# An antibody Fv against signal recognition particle 9 kDa protein

The starting design is a 226-residue antibody Fv that sits across a mostly helical face of the signal recognition particle 9 kDa protein from Aphidomorpha. All structures and binding outcomes here are computational predictions, and none comes from an assay.

Target sequence: MYLKTWKEFETASYNLLLKDPTRVRCTMKYCHSESTVQLKVTDNITCLQFKTTDIQYVKKIEVFYATIMKQITSSEL

Starting design: VH: QVQLVQSGAEVKKPGASVKVSCKAFGYTFTDYYIHWVRQAPGQGLEWVGWIYIDDGETNYAQKFQGRVTMTRDTSISTAYMELSRLRSDDTAVYYCARSDGIMAPLDIWGQGTMVTVSS VL: DIQMTQSPSSVSASVGDRVTIACRASESVRAFLNWYQQRPGKAPQLLIYAADLLHSGVPSRFSGSGSGTDFTLTINSLQPEDFATYYCQQNKSYPYTFGGGTKLEIK

Predicted complex (target, then binder):
């Protein structure tokens, strides 16, 4: 499911993570032919996606990806 | 260059209100949160709340609920914080700060606005 | 509210020293923990986010560690510009809260 705004995608992604961080995966893809970046966050039940060609999101994506991957790979508990 | 520039110092009496402005430069204002954080003289930092600029959604610390209002004017890239029914313990420097997202850190800070509440 | 406790409240050190500052949360904040530096008379500046990720442009002598409730900020080989007050902040749960600060002074 593609979410239309970054706020909706980020909010839903963190809600999914905090429910069960051990089941969450995050992937990023770049499509050269469309100059698009795609993000996917899933627990294999819910699939959240965001797609953009806007370079202004590069910084947001970097911070988001680093943060969520840190939470996913954390050895807490 | 990315920066946040705040309005000048204010001196108020107890019971008054104050409205502090925070003007953004060098980035797409609507794509970010603006947080407000205050610091009493010689003290630590206290989070007041945030506003998401695009839709105007706010979240206030419970301590300030009912006395604080955060707004924005996207046409001039400016966020505002209004604090009402001021008390002497509201005397502080008020900072605005930007975040990239709901769980993102505060990566750009304004210079601060001193608000003095004196009887 | 999640209380953030920093220790020590102040520390004196010399240029070239290694300093470690502790931050403890009253309940787990996972890795939603940020560190800020505030030089006298200035606004805070972001150093570290997500417990151990360096913000862009921050010198590598700064490092963070920890998750859950116990976190540390380490400054290797102190420089004159590092004498400031340091704050931890949790951004897992509302209201977001800061530690009381640690003032790093020149010895």
């Amino acid at each position: 499911m593609y979410l239309k705004t970054w706020k909706e995608f980020e909010t839903a992604s963190y809600n999914l993570l905090l429910k069960d961080p051990t089941r969450v995966r995050c992937t990023m893809k770049y499509c050269h032919s469309e100059s698009t970046v795609q993000l996917k966050v899933t627990d294999n039940i819910t699939c959240l996606q965001f797609k953009t060609t806007d370079i202004q999101y590069v910084k947001k994506i970097e911070v988001f990806y680093a943060t969520i991957m840190k939470q996913i790979t954390s050895s807490e508990l | 260059q990315v920066q946040l520039v705040q309005s000048g110092a204010e001196v108020k009496k107890p019971g008054a209100s104050v409205k502090v402005s925070c003007k953004a430069f060098g980035y797409t204002f609507t794509d970010y949160y603006i947080h407000w954080v205050r610091q009493a003289p010689g003290q630590g930092l206290e989070w007041v709340g945030w506003i998401y600029i695009d839709d105007g959604e706010t979240n206030y610390a419970q301590k300030f609920q009912g006395r604080v209002t955060m707004t924005r004017d996207t046409s001039i890239s400016t966020a505002y914080m209004e604090l009402s029914r001021l008390r002497s313990d509201d005397t502080a420097v008020y900072y605005c700060a930007r975040s990239d997202g709901i769980m993102a850190p505060l990566d750009i800070w304004g210079q601060g606005t001193m608000v003095t509440v004196s009887s | 509210d999640i209380q953030m406790t920093q220790s020590p409240s102040s520390v004196s050190a010399s240029v070239g020293d290694r300093v470690t500052i502790a931050c403890r949360a009253s309940e787990s904040v996972r890795a939603f923990l940020n560190w800020y530096q505030q030089r006298p008379g200035k606004a805070p500046q972001l150093l570290i986010y997500a417990a151990d990720l360096l913000h862009s442009g921050v010198p590598s002598r700064f490092s963070g560690s920890g998750s859950g409730t116990d976190f540390t900020l380490t400054i290797n080989s102190l420089q004159p510009e590092d004498f400031a007050t340091y704050y931890c902040q949790q951004n897992k749960s509302y209201p977001y809260t800061f530690g009381g600060g640690t003032k790093l002074e020149i010895k």

HC and LC mark the binder's heavy and light chains, each numbered sequentially rather than by an antibody scheme.

In CDR-H2, HC Asp55 and Glu57 form salt bridges with target Lys7. CDR-H1 and CDR-H3 meet target Lys60, and CDR-H3 also reaches target Glu10 and Tyr14. CDR-L1 lies against target Tyr14, Lys70, Gln71 and Glu76, while CDR-L2 meets target Ala66 and Lys70. Each variant is made from and compared with the reference, meaning the best design so far.

## The Lys7 edge and CDR-L1

HC Y33S shortens Tyr33, a CDR-H1 residue that only grazes target Lys7. Following this replacement, the complex shows essentially unchanged predicted binding. Ser33 makes no lasting target contact, HC Ile102 shifts its packing from target Glu10 to Lys7, and LC Asp52 settles against target Lys70. The aromatic ring appears to contribute little. The starting design remains the reference.

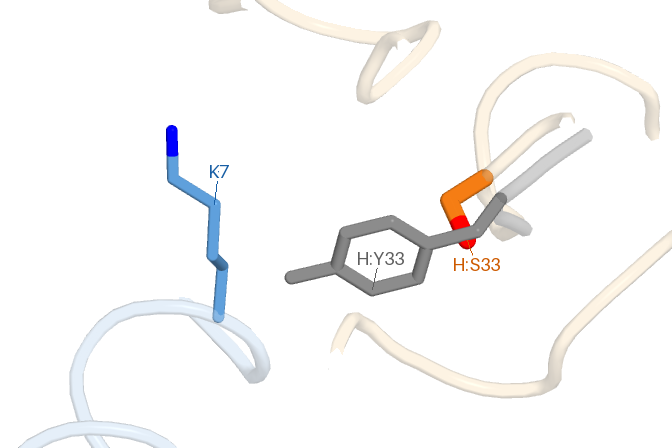
HC Y33S beside target Lys7, with the old side chain in gray, the new one in orange and the target in blue. Here and below, any dashes link polar atoms that lie close in one sampled model; the discussion ignores those that don't recur across predictions.

LC R30G and A31V change adjacent CDR-L1 positions. Arg30 lies against target Pro21, forms a salt bridge with Glu76 and hydrogen-bonds to the Gln71 backbone. LC Ala31 rests on target Lys70, with its backbone hydrogen-bonded to Gln71. For this variant, predicted binding to the target improves.

Gly30 retains only a faint touch on target Gln71, but Val31 keeps the backbone bond and covers both Lys70 and Gln71. New packing joins HC Ile102 to target Tyr14, LC Phe32 to target Thr67 and LC Asp52 to target Lys70. A closer fit may outweigh the lost salt bridge, though neither replacement can be credited alone. Both are carried forward in the new reference.

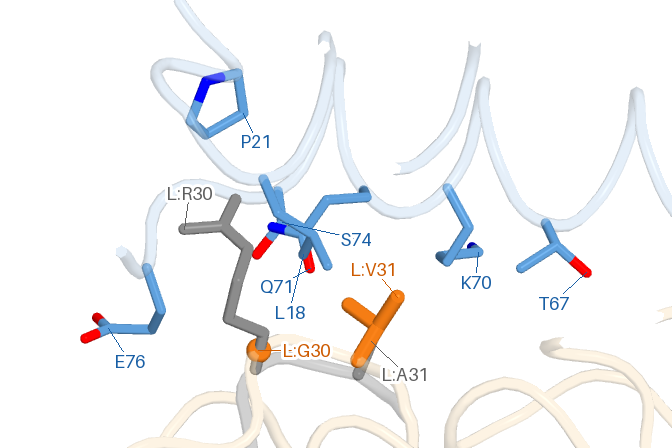
LC R30G and A31V with nearby target residues, including Pro21, Lys70, Gln71 and Glu76.

## Across the helical face

HC D31S is paired with LC Y49R. Asp31, in CDR-H1, hydrogen-bonds through its backbone to target Lys60, while the framework residue Tyr49 skims target Val63, Ala66 and Thr67. Carrying both replacements, the binder is predicted to interact more weakly than the reference does.

The new residues keep those contacts, and HC Asp100 gains a salt bridge with target Lys60. However, HC Thr28 loses its hydrogen bond to target Gln56, and LC Ala50 comes away from target Thr67. These indirect losses may explain the result. Neither replacement is kept.

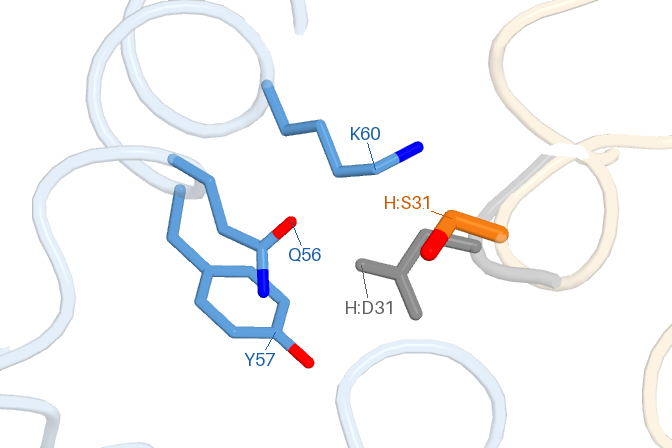
HC D31S with target Gln56, Tyr57 and Lys60.

HC M103F puts an aromatic ring in CDR-H3, where Met103 leans on target Tyr14. The predicted binding verdict: worsened. Phe103 still meets Tyr14 and also reaches target Leu18, so the contacts do not explain the decline. A rigid ring may suit this site less well than flexible methionine, which stays.

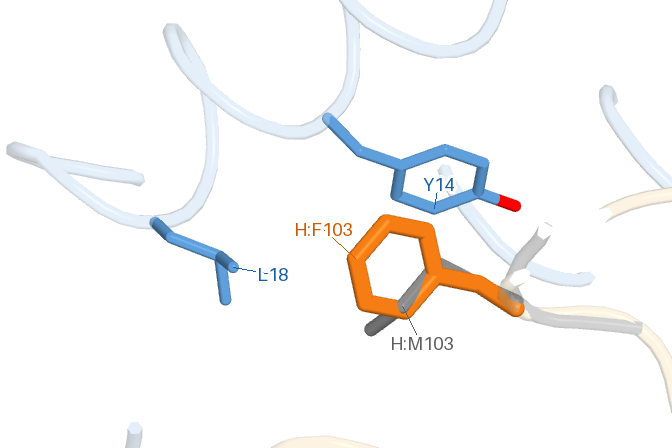
HC M103F with target Tyr14 and Leu18.

LC Y49T shortens the framework tyrosine that brushes target Val63, Ala66 and Thr67. Alongside it, LC D52E lengthens the CDR-L2 aspartate that lies against target Lys70 in a salt bridge. Relative to the reference, the pair greatly weakens the predicted association. The complex has no reliable modelled arrangement, so new contacts cannot be read. Glutamate preserves the charge, which suggests that its extra reach, the loss of the tyrosine, or both are responsible. The reference is unchanged.

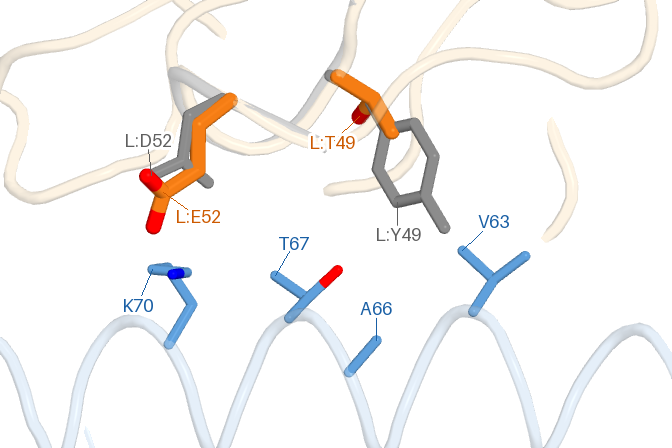
LC Y49T and D52E laid onto the reference pose, with target Val63, Ala66, Thr67 and Lys70.

HC D100W comes with LC F32N. Asp100, in CDR-H3, meets target Lys60 through packing and a backbone hydrogen bond. Phe32, in CDR-L1, nestles among target Tyr14, Leu18, Thr67 and Gln71. Assessed against the target, this variant shows a large loss in predicted affinity. Its position on the target is uncertain. Tryptophan may crowd the lysine, and a small polar asparagine probably cannot reproduce the phenyl ring's packing, but the effects are not separated. Both are set aside.

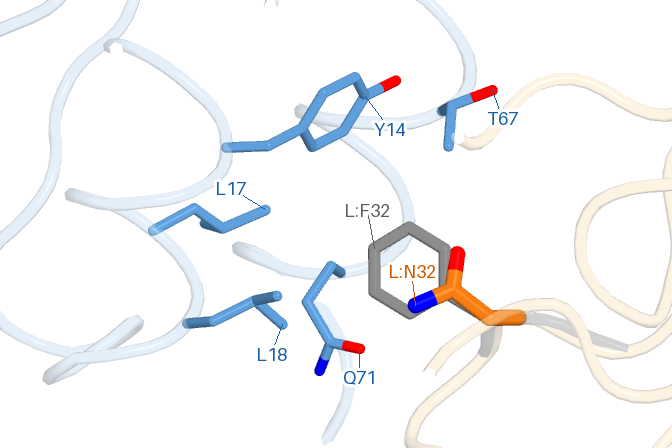
LC F32N laid onto the reference pose, with target Tyr14, Leu17, Leu18, Thr67 and Gln71.

## The HC loops around Lys7 and Lys60

HC D55L exchanges Asp55, a CDR-H2 salt-bridge partner of target Lys7, for a hydrophobic residue. Following this single replacement, the complex shows severely impaired predicted binding, and no dependable binding geometry emerges. Leucine cannot pair with the lysine's positive charge, so the salt bridge is likely an important anchor. Asp55 stays.

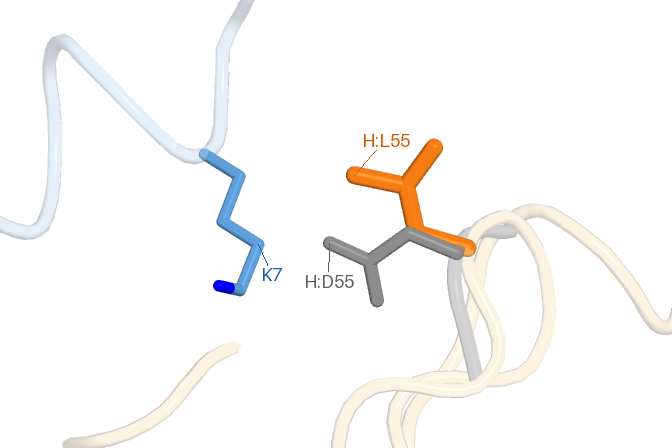
HC D55L with target Lys7.

HC Y33R returns to the CDR-H1 tyrosine at the fringe of target Lys7. For this variant, binding is expected to deteriorate. Arg33 places a positive charge near that lysine, and LC Phe32 loses its packing against target Leu18. Since serine is tolerated here, charge repulsion is a likelier cause than removal of the ring. The reference keeps Tyr33.

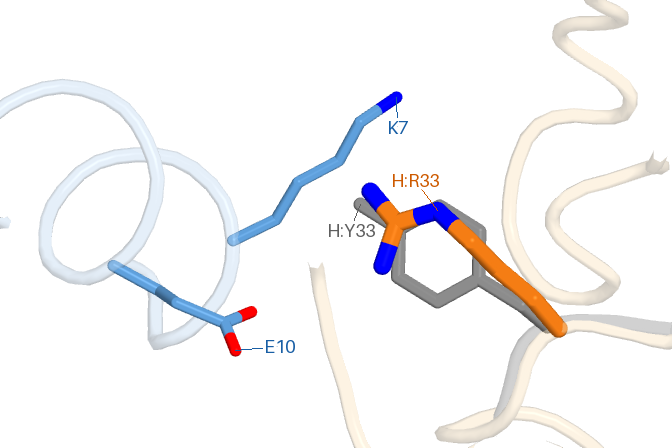
HC Y33R with target Lys7 and Glu10.

HC E57P is combined with LC G30N. Glu57, in CDR-H2, forms a salt bridge with target Lys7, while Gly30 scarcely reaches target Gln71. Carrying these replacements, the binder forms a far weaker predicted interaction than the reference and cannot be placed with confidence. Proline removes a charge partner for the lysine and restricts the backbone, either of which could matter, although the asparagine may contribute too. Neither is carried forward.

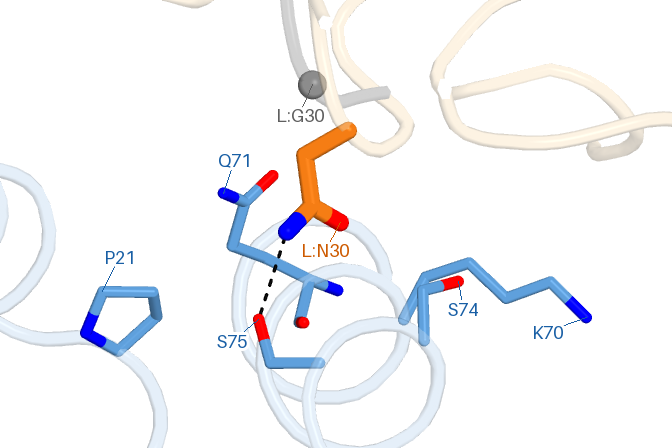
LC G30N with target Pro21, Lys70, Gln71, Ser74 and Ser75.

HC Y32R replaces a CDR-H1 tyrosine that makes only marginal contact with target Lys60 in the reference. The computed binding verdict: about steady. Arg32 brings like charge close to Lys60, but HC Asp31 gains a hydrogen bond to target Tyr57 and LC Tyr49 settles onto target Val63. These gains may offset any repulsion. The reference stays as it is.

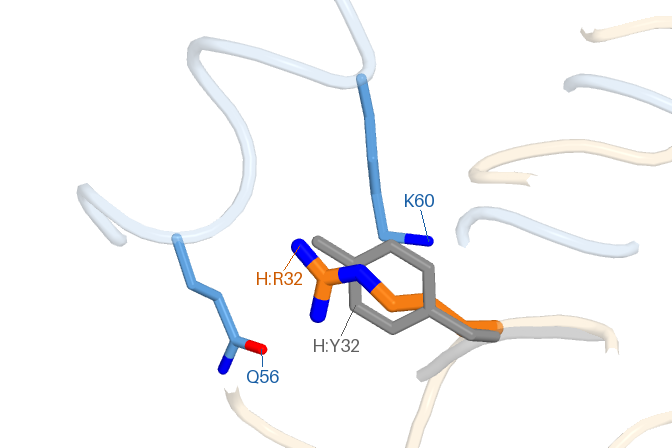
HC Y32R with target Gln56 and Lys60.

## Around Tyr14 and Gln71

HC L106M accompanies LC V31I. Leu106, in CDR-H3, has no persistent target contact, whereas Val31 fits against target Lys70 and Gln71 and hydrogen-bonds to the latter through its backbone. Relative to the reference, the pair sharply weakens the modelled association.

Met106 also stays clear of the target, and Ile31 keeps valine's contacts. Nearby, packing is lost between LC Phe32 and target Leu18 and between LC Ala50 and target Thr67. Isoleucine may displace its neighbours, though this variant alone cannot exclude an effect of methionine. Both are dropped.

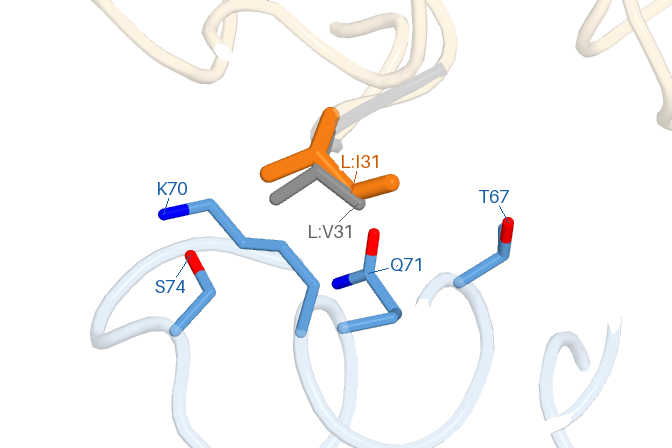
LC V31I with target Thr67, Lys70, Gln71 and Ser74.

HC M103V and LC F32Y alter residues that both rest on target Tyr14, with Phe32 also touching target Leu18, Thr67 and Gln71. Against the target, this variant registers a large loss in computed affinity. Val103 still meets Tyr14, and Tyr32 keeps the ring's contacts except Leu18. The added hydroxyl may be hard to accommodate, and a short, branched valine may fill methionine's space poorly. Their separate costs are unknown, and neither is kept.

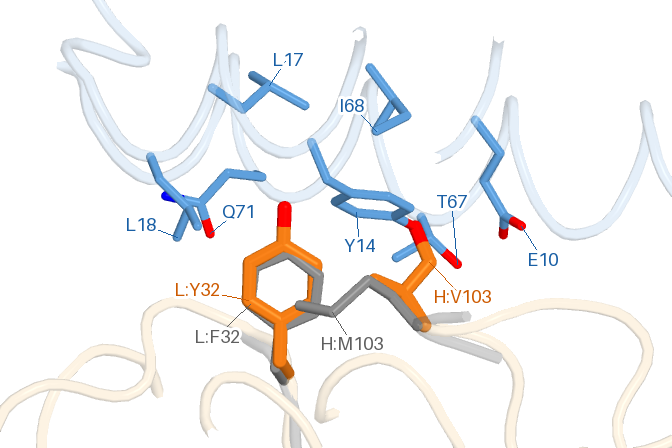
HC M103V and LC F32Y among target residues including Tyr14, Leu18, Thr67 and Gln71.

LC V31I by itself adds a single carbon to the valine lying against target Lys70 and Gln71. Following this replacement, the complex shows greatly impaired predicted binding. Ile31 again preserves the local contacts, but LC Ala50 parts from target Thr67 and LC Lys92 from target Leu18. Isoleucine is therefore enough to cause a large predicted loss without HC L106M, probably because its bulk props the neighbouring LC loops away from the target. Val31 stays.

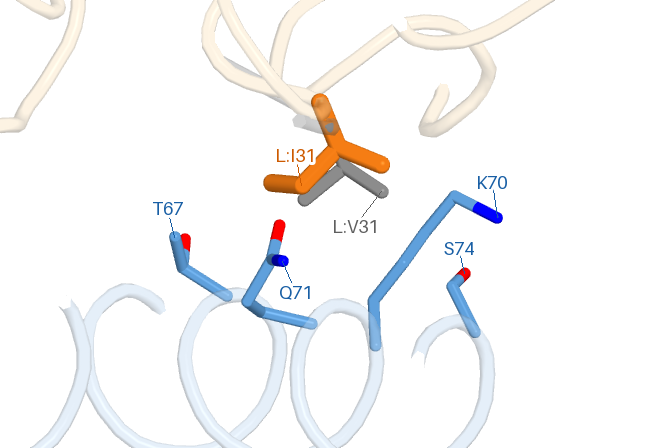
LC V31I beside target Thr67, Lys70, Gln71 and Ser74.

HC M103A trims the CDR-H3 methionine on target Tyr14 to a methyl group. For this variant, modelled binding deteriorates. Ala103 still touches Tyr14 and LC Tyr49 gains packing against target Val63, but LC Phe32 loses target Leu18. With both alanine and phenylalanine faring worse, the site seems to favor methionine's combination of length and flexibility. The reference retains it.

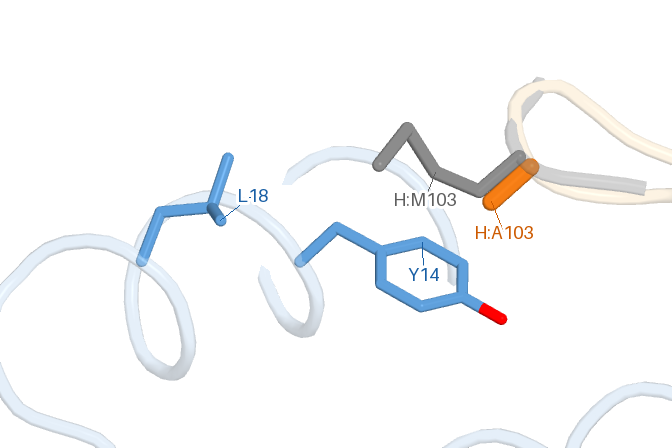
HC M103A with target Tyr14 and Leu18.

LC N91H changes Asn91, a CDR-L3 residue with no stable target contact. Carrying histidine here, the binder forms an interaction predicted to be stronger than that of the reference.

His91 itself only brushes target Tyr14. The larger change is at HC Met103, which gains a backbone hydrogen bond to target Glu10 and packing against Glu10 and Phe64, while LC Phe32 gives up target Leu18. Histidine probably acts indirectly, supporting CDR-H3 in a position that seats the methionine more deeply. This variant becomes the reference.

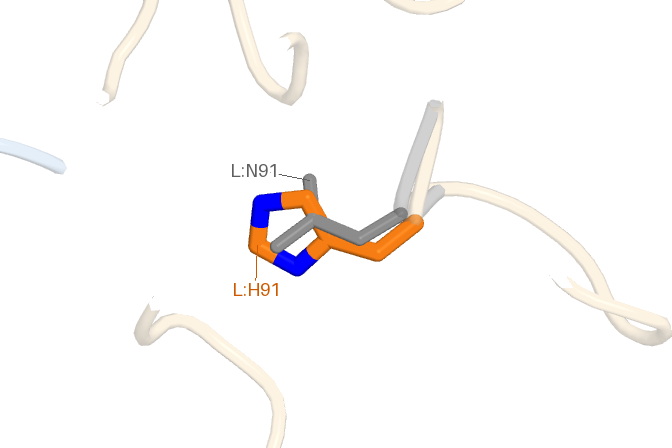
LC N91H, with no target residue close enough to be drawn.

HC Y52W enlarges the CDR-H2 ring lying against target Lys7. With it, LC G30D adds an acidic side chain where glycine lightly touches target Gln71, Glu76 and Leu77. The predicted binding verdict: worsened.

Trp52 still meets Lys7, Asp30 presses against Gln71, and HC Asp100 gains a backbone hydrogen bond to target Trp6. However, HC Tyr32 loses its packing against target Lys60, LC Phe32 leaves target Leu17, and LC Ser28 loses its hydrogen bond to the target Leu77 backbone. Added bulk, or an acid near target Glu76, may shift the fit. Neither replacement is kept.

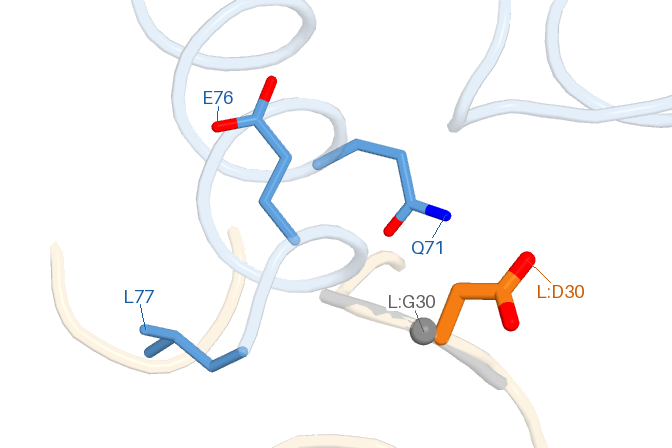
LC G30D with target Gln71, Glu76 and Leu77.

## The whole interface

The best design overall carries LC R30G, A31V and N91H. Its predicted binding is far better than that of the starting design, and its interface is modelled with confidence.

Final design: VH: QVQLVQSGAEVKKPGASVKVSCKAFGYTFTDYYIHWVRQAPGQGLEWVGWIYIDDGETNYAQKFQGRVTMTRDTSISTAYMELSRLRSDDTAVYYCARSDGIMAPLDIWGQGTMVTVSS VL: DIQMTQSPSSVSASVGDRVTIACRASESVGVFLNWYQQRPGKAPQLLIYAADLLHSGVPSRFSGSGSGTDFTLTINSLQPEDFATYYCQQHKSYPYTFGGGTKLEIK

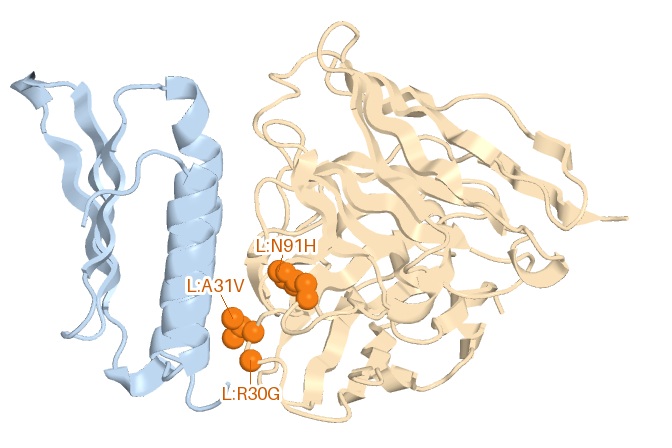
The final complex, with the target in pale blue, the binder in pale orange and the side chains that differ from the start as orange spheres.

The predictions favor acidic side chains facing the target's lysines: HC Asp55 and Glu57 at Lys7, HC Asp100 at Lys60 and LC Asp52 at Lys70. The evidence is clearest for Asp55, the only one replaced alone.

Between these charges, they favor closely fitted hydrophobic packing. Flexible HC Met103 reaches target Glu10, Tyr14, Phe64 and Ile68, apparently helped by LC His91, and the phenyl ring of LC Phe32 spans target Tyr14, Leu17, Thr67, Gln71 and Leu77. Beside target Lys70 and Gln71, the preferred pairing is a compact LC Val31 next to Gly30.

HC positions 32 and 33 allow some change, but the predictions argue against arginine at HC 33, leucine at HC 55, phenylalanine or alanine at HC 103, and isoleucine at LC 31. On this target, they favor keeping the charge pairs intact and matching side-chain size closely, since even one extra carbon can be costly.